The target was the chemotaxis protein CheW from Clostridium.

Target sequence: MNEIRILVFKLNGEYFATDIMEVERILGNVGTTKLPDSPSFLEGIIKYEEEVIPVINLYKKFGFNSCSVDSTNKVIVVKKELGKFGVIVDDVNEVTTVNEEVIDYSSSVATIISKKYIKGIIKEKQNLIILLDLNKVLLEKEEELVFERVE

Starting binder sequence: DRFWELFKRYWRRFLRAETRRERERLLREFQEEFRRLAEQVGEGEKEEARREYATYVRVLRRLFLQ

Backbone model:
């Protein structure tokens, strides 16, 4: 029986989740330093341990019309081959275990390129949870832009 | 759960849709099909169906029609 552990978080009034194995850390109310001439979805940079990492604004990346970034937001730190990056979310709820059988994986159908970060959906009681692959939020070209600017 | 199965079927169609016009059509079809299913459930299930409908339509609009 295959089970995965997921980090459940809120963004734009909806429940999202990611595989906990992709998460390095959750940071609280941190301010970002904005970078000039950067893509709109790049909120800025933060100091994390001995590194400076980029922080991605998922509202702008996904095209949401809400401007709800404030002092109550959280940052989920994700590790990727080119380096670590953060994603701003509205709140982090919990880590929970789900059976893979309850996940409707999008890999069972062709996923359009612009939404390849959607891994699947889960119905938990009366809640819809959208499972994301945070490592796919940035396209390869975007990764180069983002991590080069952190230098 | 027939509503969940309906939503999963449309979710996959939204993921494959390539144009906004196609996604708008899919939303209308989903709403109509959901409404028909909701007419078939008992009185005690209608409030749950309304909550599921609101959630599913909201999510589809926010992810595919914004």
């Amino acid at each position: 029986m295959n089970e995965i552990r997921i980090l459940v978080f809120k963004l734009n009034g909806e429940y999202f989740a990611t595989d906990i194995m992709e998460v390095e850390r959750i940071l609280g109310n941190v301010g970002t330093t904005k970078l000039p001439d950067s893509p709109s979805f790049l909120e800025g940079i933060i100091k994390y341990e001995e590194e400076v990492i980029p922080v991605i604004n998922l509202y702008k990346k996904f095209g949401f019309n809400s401007c709800s970034v404030d002092s109550t937001n959280k940052v989920i730190v994700v590790k990727k081959e080119l380096g670590k990056f953060g994603v701003i979310v509205d709140d982090v709820n919990e880590v929970t275990t789900v059976n893979e059988e309850v996940i409707d994986y999008s890999s069972s159908v062709a996923t359009i390129i612009s939404k390849k970060y959607i891994k699947g959906i889960i119905k938990e009681k009366q809640n819809l949870i959208i499972l994301l692959d945070l490592n796919k939020v940035l396209l390869e070209k975007e990764e180069e832009l983002v991590f080069e600017r952190v230098e | 759960d027939r509503f969940w199965e309906l939503f999963k079927r449309y979710w996959r169609r939204f993921l494959r849709a390539e144009t906004r016009r196609e996604r708008e059509r899919l939303l209308r079809e989903f709403q109509e099909e959901f409404r028909r299913l909701a007419e078939q459930v008992g009185e005690g299930e209608k409030e749950e169906a309304r909550r599921e409908y609101a959630t599913y339509v909201r999510v589809l609009r926010r992810l595919f029609l914004q």

All structures and binding effects described here were predicted by computation, and none was measured in a laboratory.

## Trial 1: K8H+F64W

We begin with edits near opposite ends of the binder. K8, on its first helix, rested against the target's D104, and F64, on its third, against the target's K115. Predicted binding was greatly reduced, so the starting design remained our baseline. The variant could not be placed reliably on CheW, leaving no way to tell which edit was responsible.

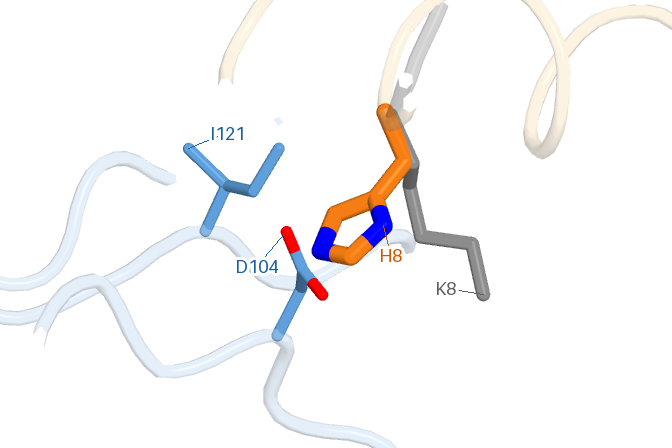
K8H overlaid on the baseline pose near target D104 and I121, with the old side chain gray, the new one orange and target residues blue. Dashes in these pictures mark polar contacts in a single prediction; the text follows the consensus of the predictions, so the two can differ.

## Trial 2: R16E

Next came a charge reversal on the first helix, where R16 brushed the target's V109, A110 and I112. This was predicted to strengthen binding, and it became the baseline. The glutamate only grazed V109 and A110, so the contacts offered no clear explanation. Perhaps a long, positive side chain suited that nonpolar loop poorly.

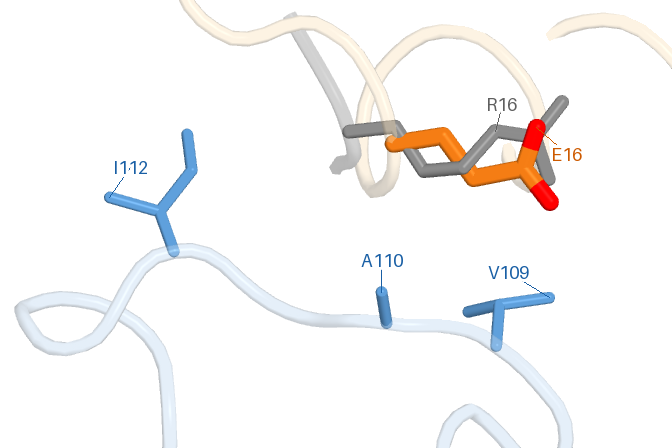
R16E beside target V109, A110 and I112.

## Trial 3: Q31M+E52Q

Q31, on the binder's second helix, had no lasting contact with the target, while E52, on the third, formed a salt bridge with target K123. Predicted binding improved, and both edits were carried forward. M31 found no stable partner either, and Q52 met K123 only lightly. The salt bridge was apparently dispensable, though we cannot credit either edit alone.

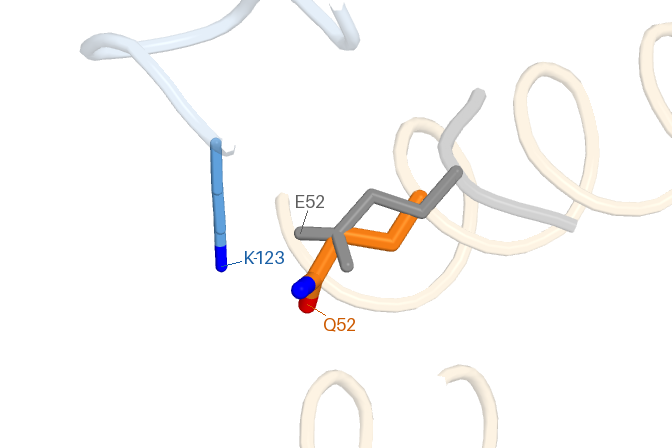
E52Q beside target K123.

## Trial 4: W11V

Now consider W11, on the first helix, whose rings lay against three target isoleucines, I118, I121 and I130. Valine in its place was expected to hurt binding badly and was dropped. No dependable bound arrangement emerged. Valine is hydrophobic too, but it was probably far too short to cover that patch.

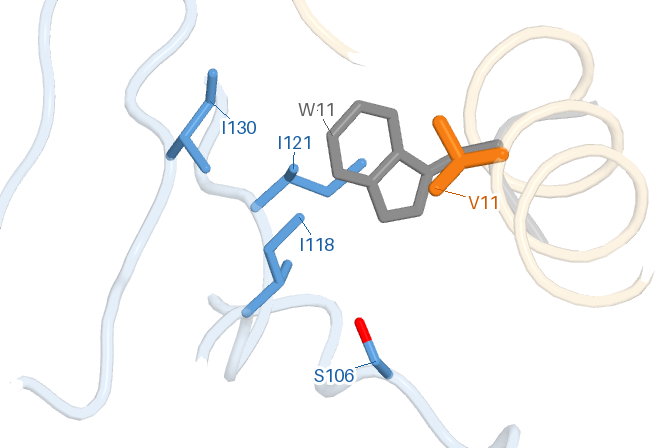
W11V overlaid on the baseline pose near target S106, I118, I121 and I130.

## Trial 5: L15H+R51M

The binder's L15 sat against target S106, and its R51, over on the third helix, skimmed target Q126. With both replaced, predicted binding fell steeply, and the baseline stood. The variant's position on the target was uncertain. A polar ring may have fitted poorly in the leucine's space, although the methionine could also have contributed.

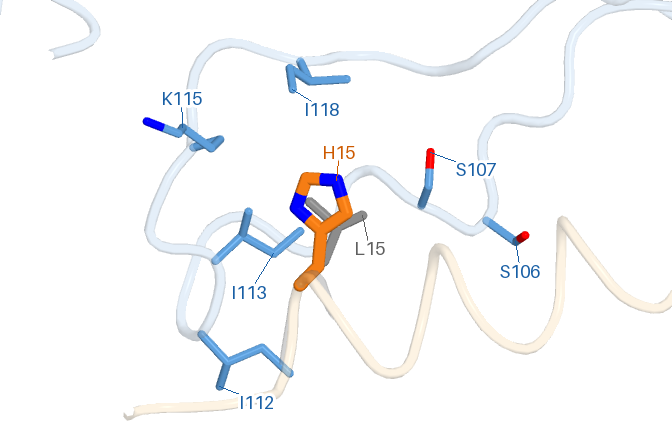
L15H among target S106, S107, I112, I113, K115 and I118.

## Trial 6: W11F+R12K

Here each edit kept its chemical class. W11 covered the three target isoleucines, and its neighbor R12 just reached target S108. The pair was predicted to weaken binding severely and was set aside. F11 held on to I118 and I121 but lost I130, while K12 brushed target S106 and A110. The smaller ring probably left the patch partly uncovered, and a new contact between binder L63 and target F16 did not compensate.

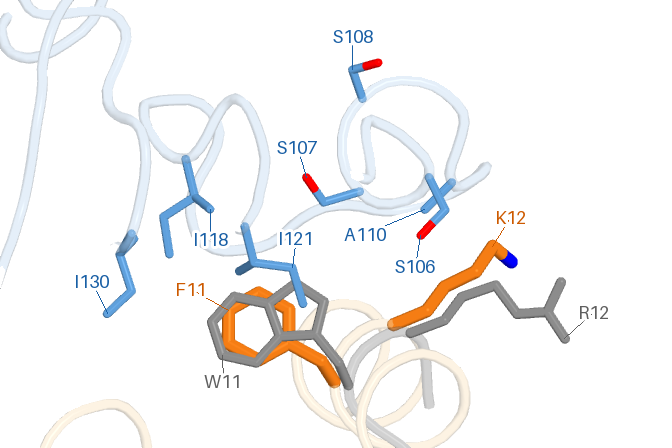
W11F+R12K near target S106, S108, A110, I118, I121 and I130.

## Trial 7: F7L+K8T

One turn earlier on that helix, F7 nestled against the target's I121 and L128, and K8 against its D104. Predicted binding dropped sharply, so neither edit was kept. There was no trustworthy complex to inspect. Leucine may have lacked the ring's broad surface, or threonine, which is less comfortable in helices, may have unsettled this one.

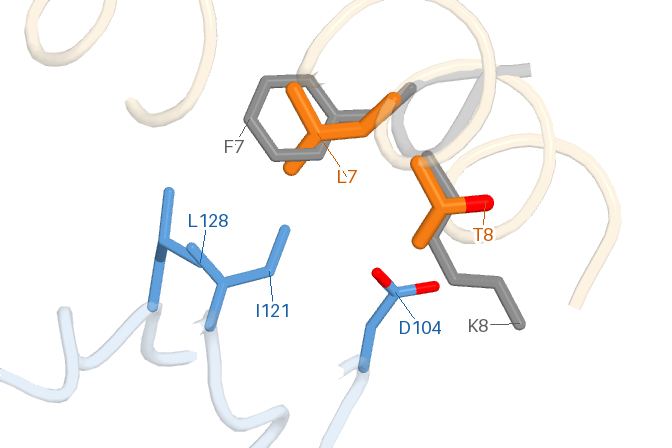
F7L+K8T beside target D104, I121 and L128.

## Trial 8: W11F

This time phenylalanine alone replaced the tryptophan on the target's isoleucine patch. Predicted binding was reduced, and W11 stayed. Again the ring lost target I130, even as binder L15 gained target I118 and binder L63 gained target F16. Taken with the valine result, this suggested that the site needed tryptophan's full reach. The loss was milder than in trial 6, implying that R12K had added a cost there.

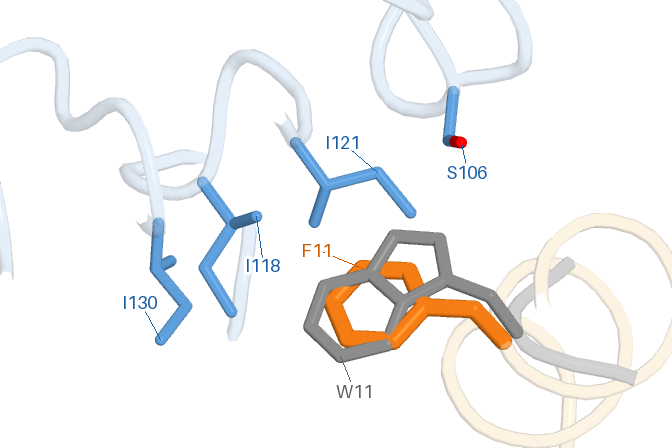
W11F beside target S106, I118, I121 and I130.

## Trial 9: E16V+R62E

The binder's E16 lay at the fringe of target I112. Its R62, on the third helix, leaned on target E14, formed a salt bridge with it and hydrogen-bonded to the backbone of target N12. Together, the edits were expected to hurt binding greatly and were discarded. V16 settled against target V109, while E62 hydrogen-bonded to N12 and met target F64 but lost E14. Putting a negative charge near that glutamate was the likelier problem.

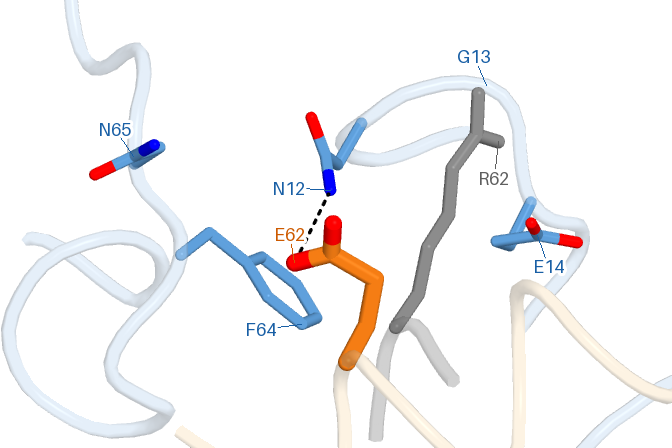
R62E near target N12, G13, E14, F64 and N65.

## Trial 10: R51E+R62L

Two binder arginines changed here: R51, in faint contact with target Q126, and R62, the partner of target N12 and E14. Predicted binding was much reduced, and the baseline held. E51 still skimmed Q126, and L62 lay against target E14 and F64 without the arginine's polar bonds. Elsewhere, binder T55 gained target Q126 and N127, binder V59 gained target I130, and binder W4 lost target I122. Nonpolar contact seemed a poor substitute for the salt bridge, though R51E may have shared the blame.

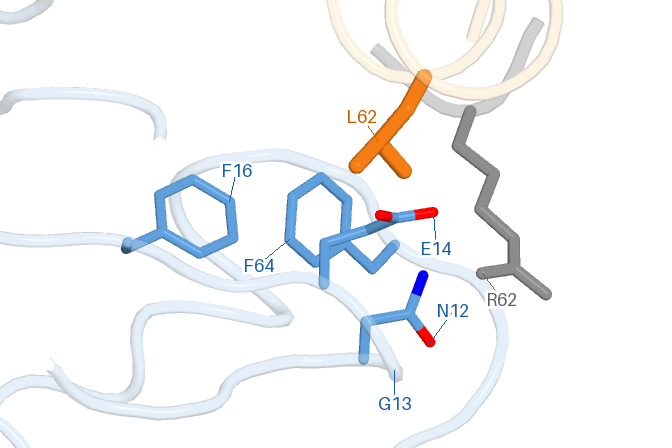
R62L near target N12, G13, E14, F16 and F64.

## Trial 11: R51N

R51, with its light touch on target Q126, was then edited by itself. Predicted binding was essentially unchanged, and the baseline kept arginine. Asparagine grazed Q126 in much the same way, suggesting that little depended on length or positive charge here.

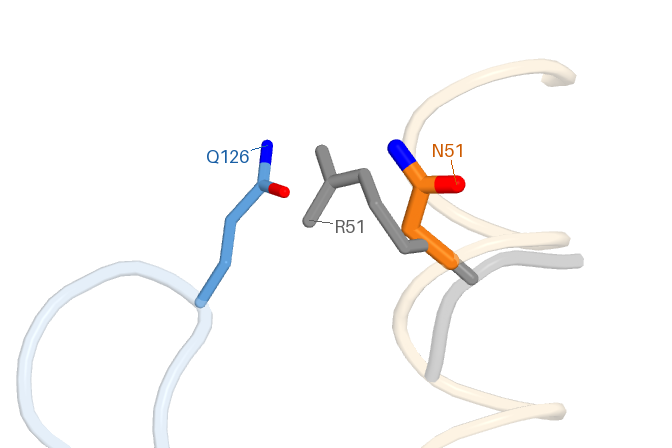
R51N beside target Q126.

## Trial 12: W11F+L63F

This pair shrank binder W11, on the isoleucine patch, and enlarged binder L63, which rested on the target's F64 and I130. It was predicted to weaken binding drastically and went no further. No convincing placement was found. Since W11F alone had cost less, the ring at position 63 probably added to the damage.

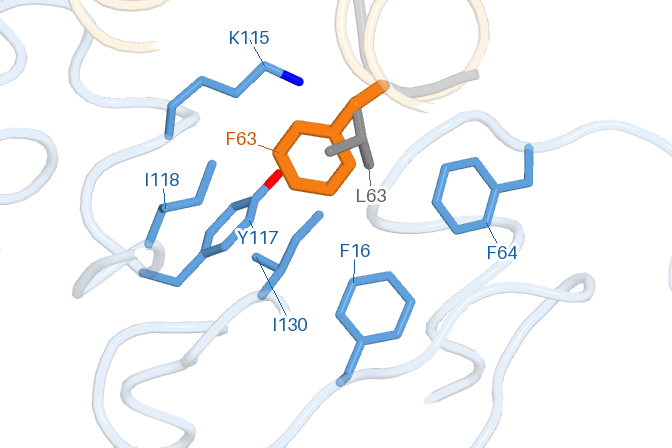
L63F among target F16, F64, K115, Y117, I118 and I130.

## Trial 13: F7Y+E16A

Back on the first helix, F7 pressed against target I121 and L128, and E16 brushed target I112. Predicted binding suffered a large reduction, and both edits were dropped. The bound geometry was too uncertain to read. One plausible cause was tyrosine's hydroxyl entering a nonpolar contact, but the alanine's effect could not be separated.

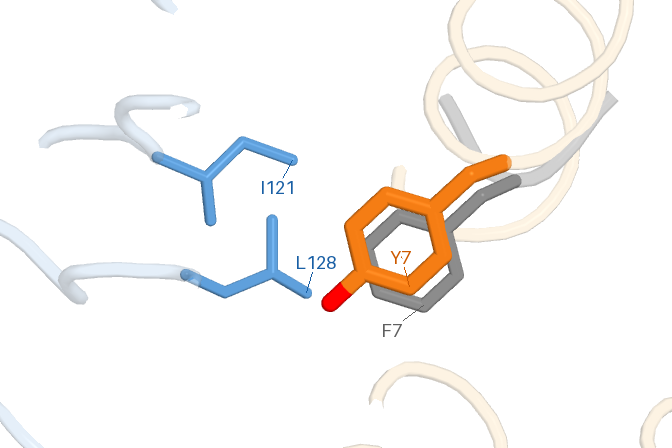
F7Y beside target I121 and L128.

## Trial 14: Q52I+L63F

On the third helix, Q52 lightly met target K123, and L63 sat on target F64 and I130. These edits were expected to hurt binding considerably, so the baseline remained. I52 had no persistent contact, whereas F63 kept the leucine's partners and added target F16 and I118. Binder W11 and L15 also reached target S107. Notice that added contacts did not guarantee a gain: the ring may have crowded the site, or losing the polar group at position 52 may have mattered.

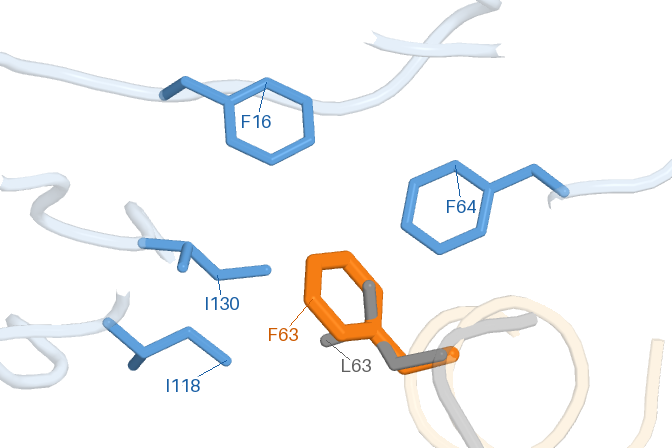
L63F beside target F16, F64, I118 and I130.

## Trial 15: K8A+L63V

Here two binder side chains were shortened, K8 against target D104 and L63 against target F64 and I130. Predicted binding was far weaker, and the pair was rejected. The variant had no reliable position on CheW. Every edit at either site had accompanied a large loss, which hinted that the original shapes mattered, but none had been tested alone.

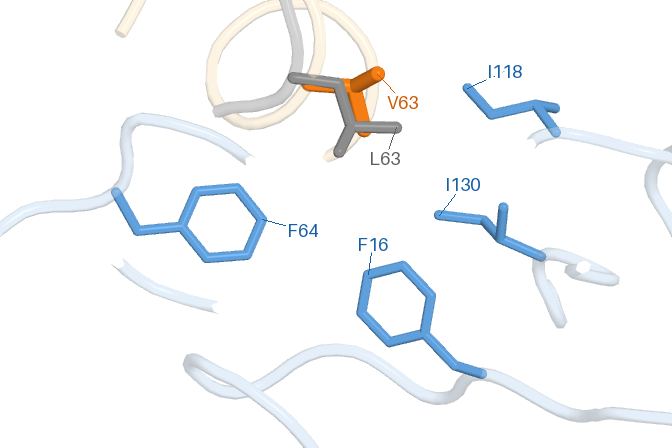
L63V overlaid on the baseline pose near target F16, F64, I118 and I130.

## Trial 16: L15I+R62S

The binder's L15 rested on target S106, while its R62 engaged target N12 and E14. Replacing both greatly reduced predicted binding, leaving the baseline in place. I15 lay against target T111 and I118, and binder R51 gained a hydrogen bond to the backbone of target Q126. S62, however, scarcely reached target N12, E14 and F64. Once more, the missing salt bridge was a likely cause.

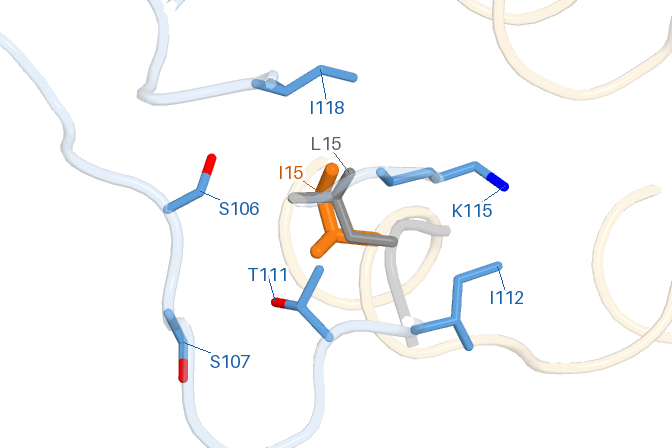
L15I among target S106, S107, T111, I112, K115 and I118.

## Trial 17: E16Q+T55M

Both of these binder residues made only glancing contact, E16 with target I112 and T55, on the third helix, with target L128. The pair was predicted to strengthen binding and became the baseline. Q16 rested on target V109, and M55 on target N127 and L128. Binder L15 also gained target T111 and I118, and binder Q52 hydrogen-bonded to target K123. Methionine plausibly filled space that threonine could not, and neutral glutamine may have suited the nonpolar loop, though their shares remained unknown.

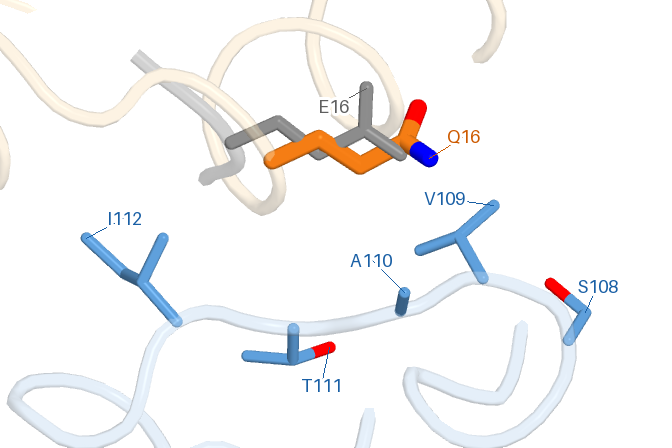
E16Q beside target S108, V109, A110, T111 and I112.

## What the predictions favored

That brings us to the best design, which carried R16Q+Q31M+E52Q+T55M. Its predicted binding was greatly improved over the start, and its interface was modelled with confidence.

Final binder sequence: DRFWELFKRYWRRFLQAETRRERERLLREFMEEFRRLAEQVGEGEKEEARRQYAMYVRVLRRLFLQ

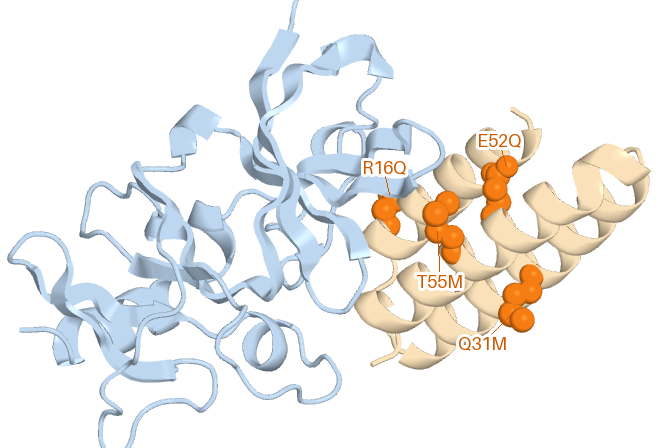
The whole final complex, with CheW pale blue, the binder pale orange and side chains that differ from the start as orange spheres.

So what did CheW want from a binder? The predictions favored large aromatic residues on the first helix, with W4 and F7 on target I121 and L128, and W11 spanning target I118, I121 and I130. The evidence was firmest for W11, where smaller residues reduced predicted binding on their own. Paired edits also pointed toward keeping the binder's K8 and R12 by target D104, its leucines at 15 and 63, and especially its R62 opposite target E14.

The predicted gains came around that core, ending with neutral glutamines at binder positions 16 and 52 and a methionine at 55 reaching target L128, while position 51 tolerated asparagine. The changes to avoid, by these predictions, were shrinking W11 and, less certainly, removing the arginine at 62, altering the ring at 7 or resizing the leucine at 63.